Reading a nanobody interface on an A/B barrel protein

The target is a stress-response A/B barrel domain-containing protein from Actinomycetes, and the sequence shown may be just one domain of it.

Target sequence: MIVNLLRFRFRDDVTEAGRDAVLAAMRRTAGVESAAFGTVGRDLGDPAEGYTHAYCVGVADIAALERYLHDPVHLAGDDVILPSLARLSAVRFTDDADPETGAKMGELVRAKLEKYPDWERQLKAIPA

The binder is a 126-residue nanobody, numbered sequentially along its chain.

Starting sequence: EVQLVESGGGLVQPGGSLRLSCAASGRTDSLRVMAWFRQAPGQEREFVAGIVLSIDITLYADSVRGRFTNSRDNSKNTLYLQMNSLRAEDTAVYYCAAQGLGRRLPDFAPEDFDYWGQGTLVTVSS

Folding the sequences together gives this model.
């Protein structure tokens, strides 16, 4: 299992409908075929850390991760999601015993950045 | 340029139904969001329903949720608003609006929209 846990906060200028659109897009991404589980909701952590929401998705293996990263639902969703975020933190972890899992994941992420330069630009514009 | 033309407004009794249409023409491949707004006399324009075109996600104001349905035809260039269980407070001029790709944020405030139709009047009256 490879898990991606995001914590985020909306930009102050996003309307309620805009936030609803982002959350709906995240629910769709969390429900794609390659996702073993996923959810999005309120961050219950310390508000002083500057996050209001969290997104979590788990994929079974590296092959599922590749399908997840390139899923058209995920890609189209990110075009709505990423411009609306004022802050984003990502933690990734695995219970896979294969010592190469981290390197294989890194290769998939690098390949995604090269293939979709607009996605990279939008992602890198978000403060940590 | 994009042009938006609304139709389907009229007079209807409380509890009745109407279907509004918004035909979009021109550079419609450059659109990001389409929405319906309404304006009652003496009020500000308010969001009614919207769709993020790239992901086909539909959003509704709380006041119309469950009564109104936003949809598109097969051409994807016409937006419909099915209005059911109409009430006197739904009386307004209904506007179709669209946001272009040049916007940084796909959002639903009136100032987020670049293109507006001329409006169609819906009157709910006994």
């Amino acid at each position: 299992m490879i898990v991606n846990l995001l914590r985020f906060r909306f930009r102050d200028d996003v309307t309620e409908a805009g936030r609803d659109a982002v959350l709906a897009a995240m629910r769709r991404t969390a429900g794609v075929e390659s996702a073993a589980f996923g959810t999005v909701g309120r961050d219950l952590g310390d508000p002083a850390e500057g996050y209001t929401h969290a997104y979590c998705v788990g994929v079974a293996d590296i092959a599922a991760l590749e399908r997840y990263l390139h899923d058209p639902v995920h890609l189209a969703g990110d075009d709505v999601i990423l411009p609306s975020l004022a802050r984003l933190s990502a933690v990734r972890f695995t219970d896979d015993a294969d010592p190469e899992t981290g390197a294989k994941m890194g290769e998939l992420v690098r390949a995604k950045l090269e293939k979709y330069p607009d996605w990279e630009r939008q992602l890198k514009a978000i403060p940590a | 340029e994009v042009q938006l033309v609304e139709s389907g407004g009229g007079l209807v009794q409380p509890g009745g139904s109407l279907r509004l249409s918004c035909a979009a023409s021109g550079r419609t491949d450059s659109l990001r969001v389409m929405a319906w707004f309404r304006q009652a006399p003496g009020q500000e324009r308010e969001f009614v329903a919207g769709i993020v075109l790239s992901i086909d996600i539909t959003l509704y104001a709380d006041s119309v949720r469950g009564r109104f349905t936003n949809s598109r035809d097969n051409s994807k260039n016409t937006l419909y608003l099915q209005m059911n269980s109409l009430r006197a407070e739904d009386t307004a001029v209904y506007y179709c609006a669209a946001q272009g790709l040049g916007r940084r944020l796909p959002d639903f405030a009136p100032e987020d929209f670049d293109y507006w139709g001329q409006g169609t009047l819906v009157t709910v009256s006994s």

The site on the target lies mainly on two helical stretches, Glu16 to Arg28 and Val73 to Ser84, with loop residues Arg11, Asp13, Val14, Thr15 and Leu85 alongside. All structures and outcomes here are computed, and none has been checked by experiment. Every substitution is in the binder, and each variant is built on and compared with the baseline, the best design so far.

Does changing Leu105 to Pro and Asp107 to Gln affect binding? It seems to: predicted binding weakens greatly. In CDR3, Leu105 rests against target Pro83 and Ser84, while Asp107 touches target Val14 and hydrogen bonds to Thr15 and the backbone of Gly18. Proline restricts the loop and glutamine lengthens a polar side chain, so either might disturb that fit. The variant cannot be placed reliably, and the starting design remains the baseline.

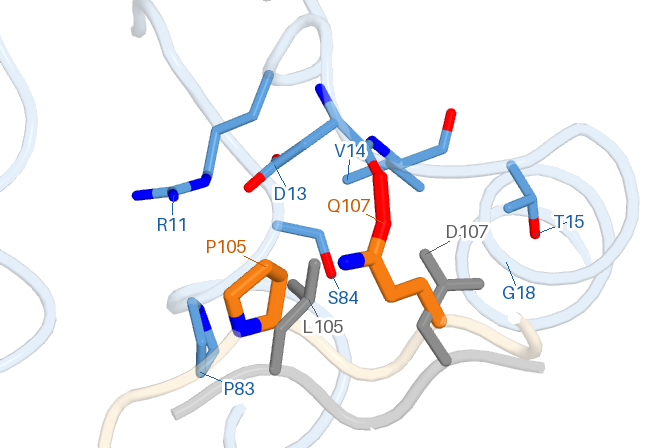
Leu105 to Pro and Asp107 to Gln near target Val14, Thr15, Pro83 and Ser84, with old side chains gray, new ones orange and target residues blue. These views use one predicted model apiece and draw its polar contacts as dashes; some don't hold up in repeat predictions, and the text doesn't count them.

What happens to affinity with Arg32 to His, Leu59 to Pro and Arg104 to Leu? Predicted affinity falls steeply. Arg32 in CDR1 only grazes target Asp79, Leu59 in CDR2 lies against target Asp20 and Ala21, and Arg104 in CDR3 sits near the like-charged target Arg11. Any relief of that repulsion fails to rescue the combination, which has no dependable bound structure. Proline may distort CDR2, but its effect is not isolated.

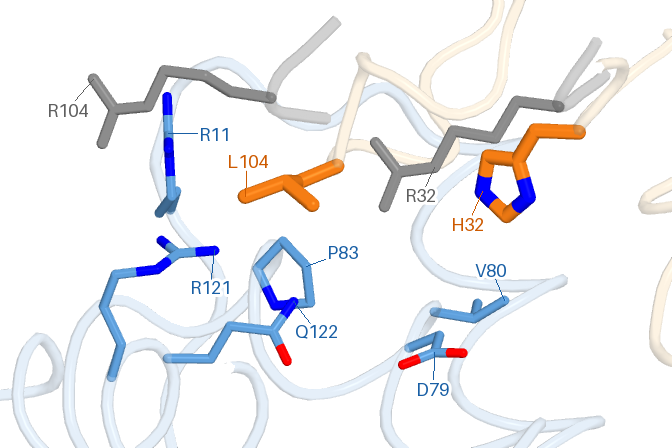
Arg32 to His and Arg104 to Leu, with target Arg11, Asp79, Val80 and Pro83.

Do Ser54 to Tyr, Leu105 to Asp and Phe108 to Leu raise, lower or preserve binding? They are predicted to lower it sharply. Ser54 in CDR2 brushes target Val80, and Phe108 in CDR3 covers target Ala17 and Gly18. The variant adds bulk at the first, removes the ring at the second and puts a charge where Leu105 met target Pro83. Any of these could explain its uncertain placement.

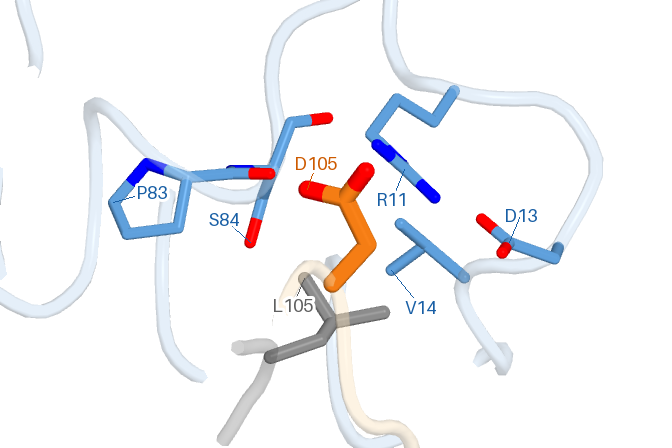
Leu105 to Asp, overlaid on the earlier design's pose, with target Arg11, Pro83 and Ser84.

Would dropping the variant with Ile57 to Trp and Arg104 to Thr mean missing a better binder? No, it is predicted to bind about the same. Ile57 in CDR2 contacts target Ala24, Ala25 and Arg28, whereas the larger tryptophan lies over Asp20, Ala21 and Ala24. Thr104 removes the charge beside target Arg11 but makes only glancing contact. Binder Ile55 gains target Ala25 and loses Ala76, while binder Phe47 and Leu59 lose target Ala17 and Asp20, respectively. Gains and losses may cancel, and the baseline stays.

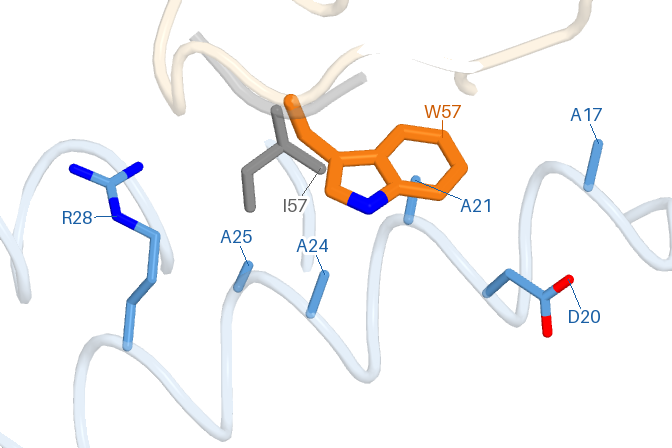
Ile57 to Trp, with target Asp20, Ala21, Ala24, Ala25 and Arg28.

Is binding affected by Arg32 to Thr with Asp107 to Leu? Apparently so: modelled binding is much weaker, with no trustworthy arrangement on the target. Leucine is close to aspartate in size, but its side chain cannot hydrogen bond to target Thr15 or Gly18. That is a plausible cost, although the loss of Arg32 near target Asp79 may also count.

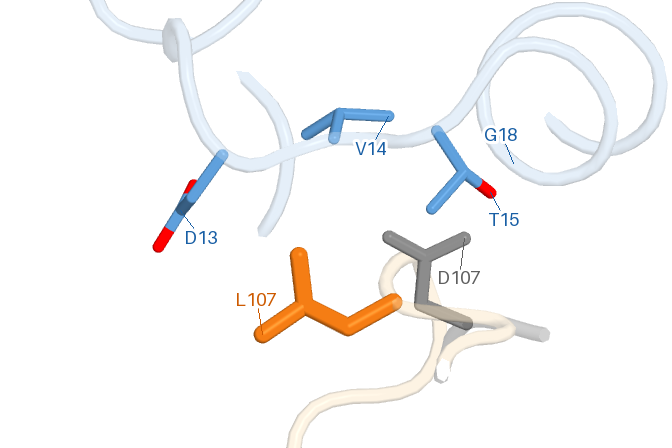
Asp107 to Leu, with target Asp13, Val14, Thr15 and Gly18.

How does affinity respond to Arg32 to Asn alone? Predicted affinity drops a long way, and the complex becomes uncertain. Arg32 makes so little contact with target Asp79 that the interface does not explain this result. A residue at the margin can evidently still matter.

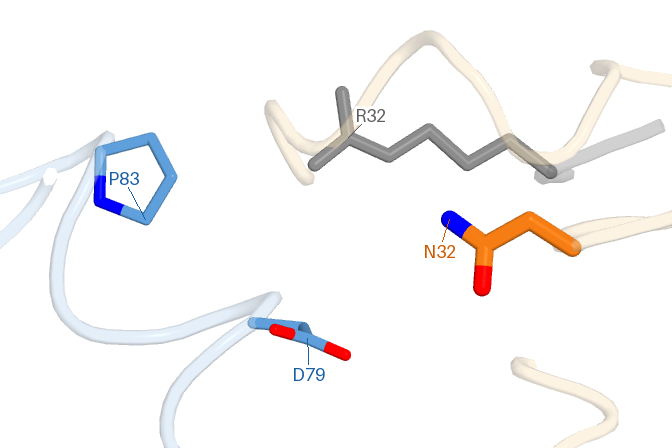
Arg32 to Asn, with target Asp79 and Pro83.

Is binding raised, lowered or preserved by Arg32 to Tyr, Ile55 to Tyr and Asp107 to Ile? It is predicted to be far lower. Ile55 in CDR2 nestles against target Ala76 and Val80, and its backbone hydrogen bonds to target Arg28. Tyrosine may be too large there, while Ile107 gives up the side-chain hydrogen bonds at target Thr15. Without a credible model of the complex, these effects cannot be separated from that of Tyr32.

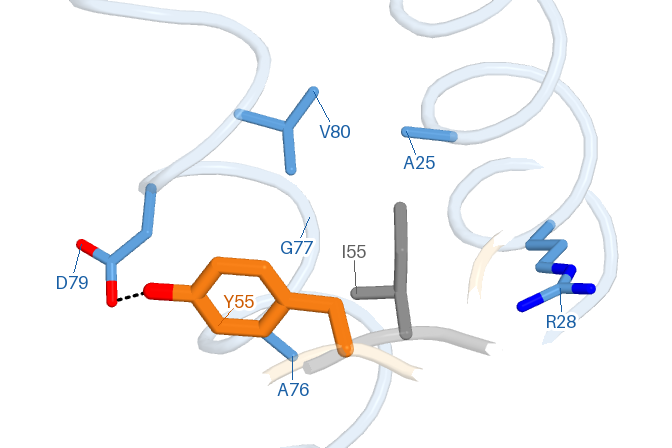
Ile55 to Tyr, with target Ala25, Arg28, Ala76 and Val80.

If the variant with Ile55 to Val, Leu59 to Val and Asp107 to Glu were left out, would a better binder be missed? No, predicted binding declines severely, and the binder's position is unresolved. Each change is chemically mild, but the valines shorten side chains that reach the target helices, and glutamate extends the carboxylate that fitted beside target Thr15. The inference is that length matters as well as chemical class.

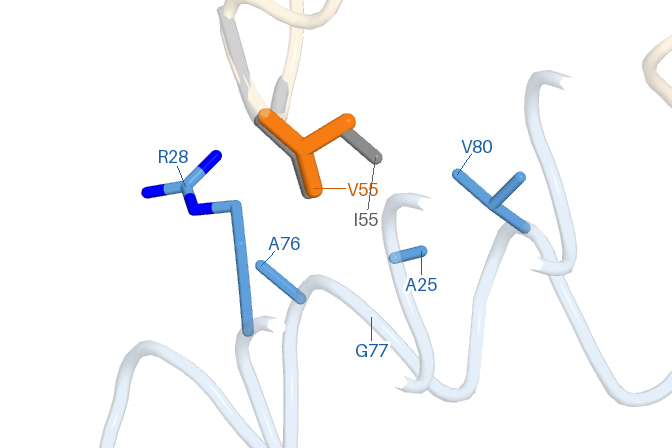
Ile55 to Val, with target Ala25, Arg28, Ala76 and Val80.

Do Ile55 to Leu and Pro106 to Ala make a difference to binding? They seem to: predicted binding is far poorer. Both original residues contact target Val80. Leucine keeps the size of isoleucine but moves its branch, while alanine removes a ring that both touches the target and stiffens CDR3. The pair yields no reliable complex, and either substitution could be responsible.

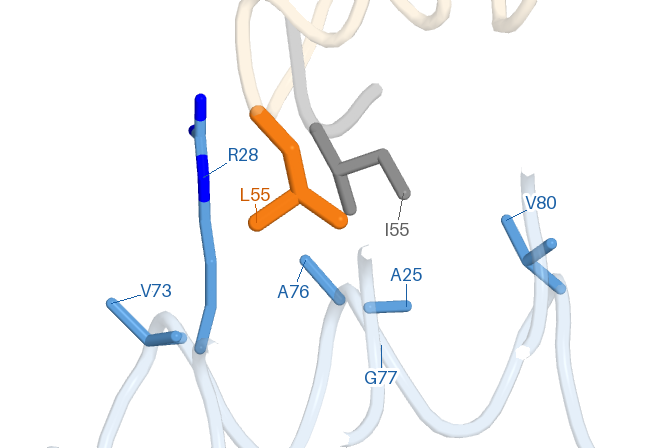
Ile55 to Leu, with target Ala25, Arg28, Val73, Ala76 and Val80.

What change in affinity follows from Phe108 to Pro? Predicted affinity falls heavily. Target Ala17 and Gly18 have little side chain between them, leaving a shallow patch that suits a flat ring. Proline probably covers less of it and also constrains the backbone, and the binder no longer finds a clear position.

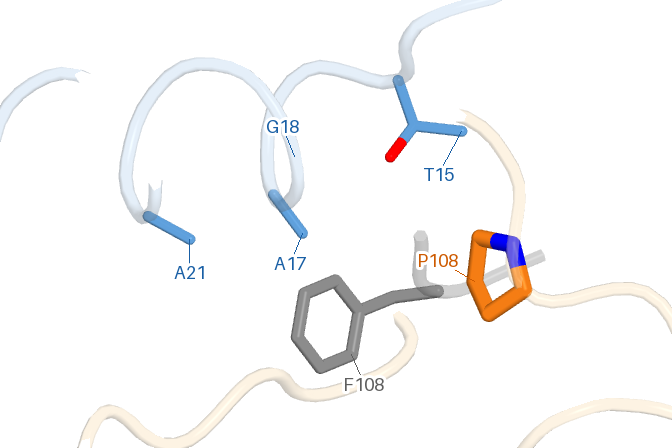
Phe108 to Pro, with target Thr15, Ala17, Gly18 and Ala21.

Does Phe108 to His raise, lower or preserve binding? It lowers predicted binding greatly, leaving the complex ill defined. Histidine keeps a flat ring but is smaller and more polar. Taken with the proline result, this suggests that target Ala17 and Gly18 favor a broad, nonpolar cover.

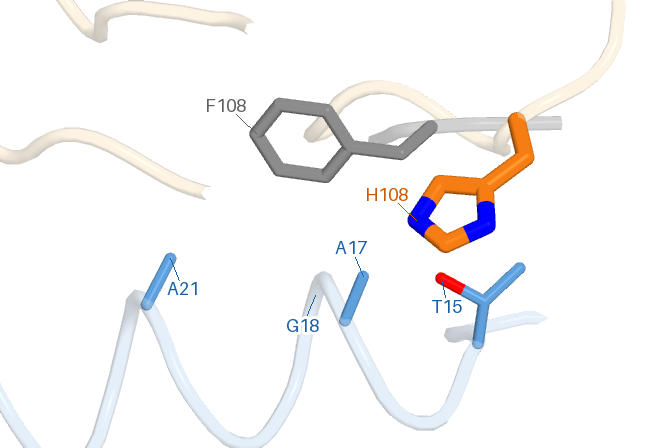
Phe108 to His, with target Thr15, Ala17, Gly18 and Ala21.

Would setting aside the variant with Arg32 to His and Ile55 to Val forfeit a better binder? No, it is expected to bind much worse, and it cannot be positioned with confidence. Valine may reach target Ala76 and Val80 less well than isoleucine. However, a change at binder position 32 has already been costly alone, so histidine is just as much a suspect.

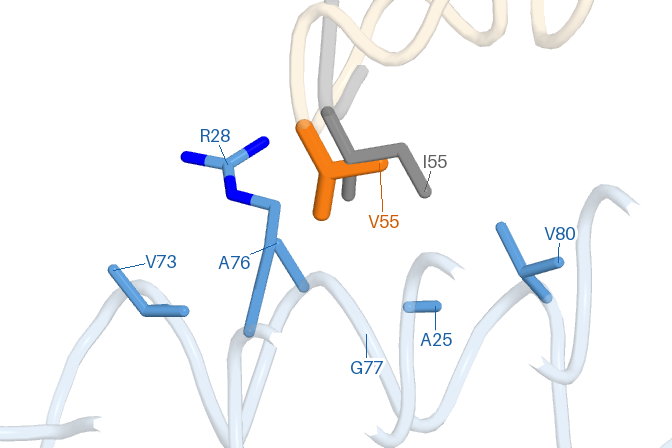
Ile55 to Val, with target Arg28, Val73, Ala76 and Val80.

Do Ser54 to Lys, Ile57 to Thr and Leu105 to Ile alter binding? They appear to: computed binding weakens drastically. Lysine brings charge near target Val80, threonine offers less nonpolar surface to target Ala24 and Ala25, and isoleucine moves a branch next to the backbone by target Pro83. No dependable structure emerges to show which matters.

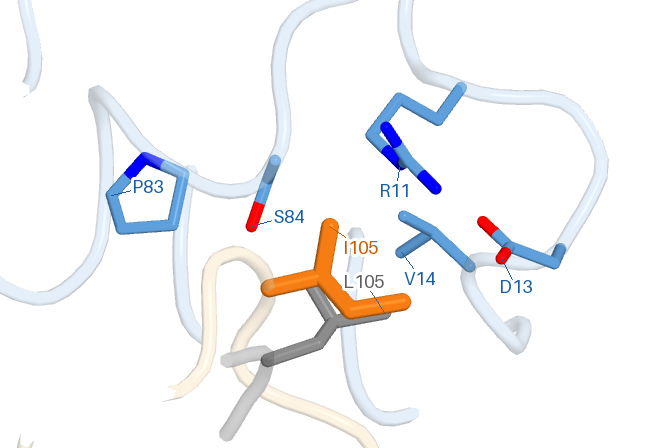
Leu105 to Ile, with target Arg11, Pro83 and Ser84.

How does affinity change with Leu105 to Gly and Asp107 to Asn? Predicted affinity rises greatly, and this variant becomes the baseline. Gly105 gives up leucine's packing on target Pro83 and Ser84, keeping only a faint touch on Pro83. Its neighbor Arg104 now lies against target Arg11 and hydrogen bonds to the backbone of target Pro83. Asn107 retains the contact with target Val14 and the bonds to Thr15, but trades the backbone bond with Gly18 for one with Asp13.

Glycine may give the loop room to settle. Asparagine keeps aspartate's length while adding a hydrogen bond donor and removing a negative charge near target Asp13. Both explanations are plausible, and neither substitution is tested alone.

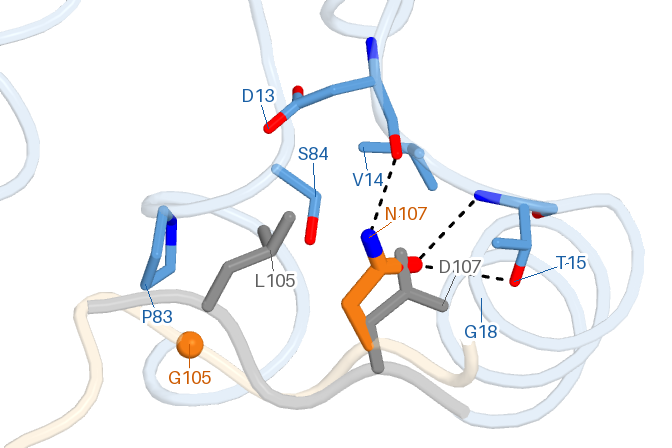
Leu105 to Gly and Asp107 to Asn, with target Asp13, Val14, Thr15, Pro83 and Ser84.

Do Ile57 to Pro, Pro106 to Arg and Phe108 to Leu strengthen, weaken or preserve binding? Predicted binding is far weaker than for the new baseline, and the placement is doubtful. Three nonpolar contacts change at once: proline may bend CDR2 at target Ala24 and Ala25, arginine brings charge to target Val80, and leucine replaces the ring over target Ala17 and Gly18.

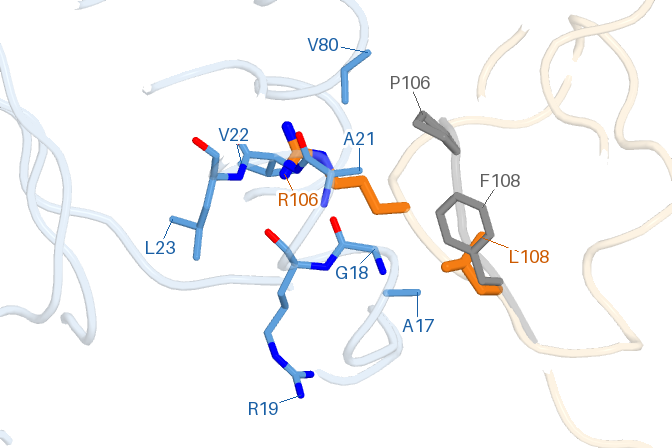
Pro106 to Arg and Phe108 to Leu, overlaid on the earlier design's pose, with target Ala17, Gly18 and Val80.

Would omitting the variant with Ile55 to Glu, Asn107 to Lys and Phe108 to Gly lose a better binder? No, predicted binding declines steeply, with no convincing complex. Glutamate puts a charge against nonpolar target Ala76 and Val80, lysine is probably too long for the bonds at target Asp13 and Thr15, and glycine leaves nothing to cover target Ala17. The baseline holds.

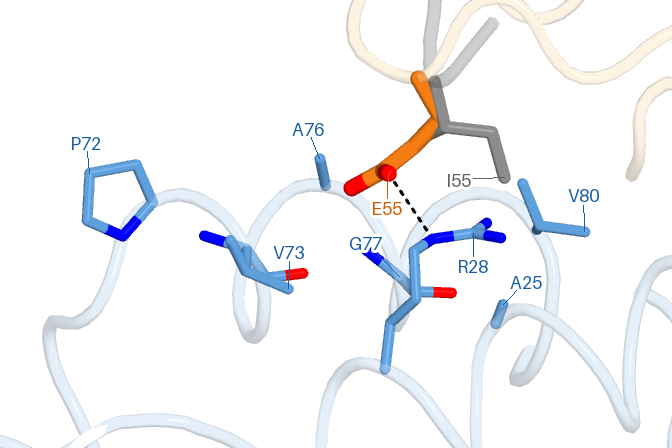
Ile55 to Glu, with target Ala25, Arg28, Ala76 and Val80.

Does Arg32 to Gln affect binding? It seems to: predicted binding improves, and the substitution joins the baseline. The faint contact with target Asp79 disappears, and glutamine makes no lasting contact of its own, so the contacts do not explain the gain. The closely related asparagine fared very badly, though on the starting design, so no simple rule about charge covers both.

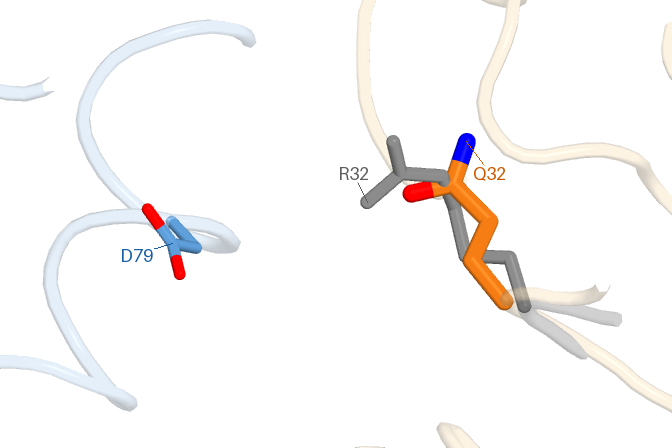
Arg32 to Gln, with target Asp79.

What happens to affinity with Ile55 to Leu, Ala109 to Gly and Glu111 to Ser? Predicted affinity rises, and all three are kept. Leu55 preserves the backbone bond to target Arg28 and the contact with Ala76, and exchanges Val80 for Ala25 and Val73, while binder Ile57 loses its contact with target Arg28. In CDR3, position 109 only skims target Thr15 before and after, and position 111 stays clear of the target.

Leucine may fit better between the helices, but added flexibility or the removal of a charge in CDR3 could also help. Its earlier poor showing came with Ala106 and a different baseline, which shows how little a combined result says about one residue.

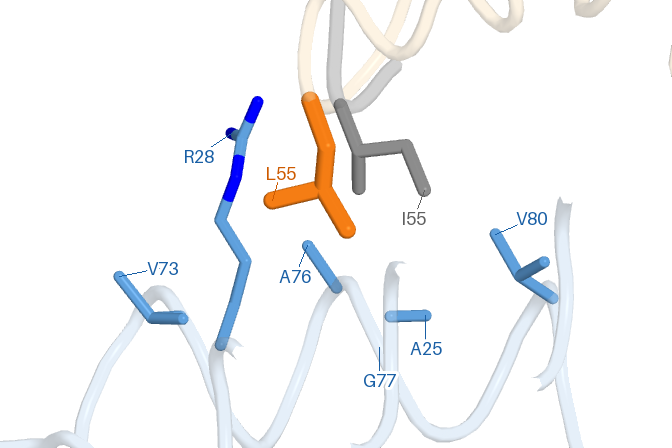
Ile55 to Leu, with target Ala25, Arg28, Val73, Ala76 and Val80.

This variant is the best overall, carrying Gln32, Leu55, Gly105, Asn107, Gly109 and Ser111. It is predicted to bind far better than the starting design, and its interface is modelled with confidence.

Final sequence: EVQLVESGGGLVQPGGSLRLSCAASGRTDSLQVMAWFRQAPGQEREFVAGIVLSLDITLYADSVRGRFTNSRDNSKNTLYLQMNSLRAEDTAVYYCAAQGLGRRGPNFGPSDFDYWGQGTLVTVSS

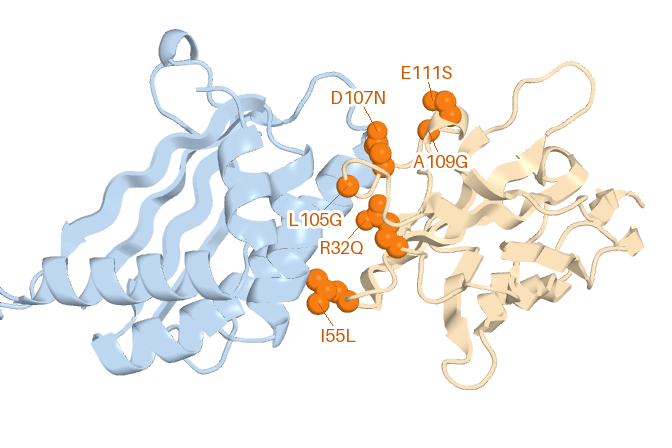
The whole final complex, with the target pale blue, the binder pale orange and side chains that differ from the start as orange spheres.

The predictions favor a binder that lays nonpolar side chains over this target's alanine-rich helices. In CDR2, Leu55 meets target Ala25, Val73 and Ala76 and bonds through its backbone to Arg28, Ile57 covers target Ala24 and Ala25, and Leu59 covers target Ala17, Asp20 and Ala21. In CDR3, Pro106 rests on target Val80, and Phe108 supplies a large nonpolar ring over target Ala17 and Gly18.

At the target's loop, the predictions favor a short polar side chain, Asn107, bonding to Asp13 and Thr15. It is paired with Gly105, beside which Arg104 reaches the backbone of target Pro83 despite the like charge of target Arg11. Glutamine is preferred at binder position 32, for reasons the contacts do not reveal.

The clearest things to avoid are proline or histidine at binder position 108 and asparagine at 32, each very unfavorable alone. On weaker evidence from combined substitutions, the predictions also disfavor long or nonpolar side chains at 107, smaller, aromatic or charged ones at 55, proline at 57 or 59, and the loss of Pro106.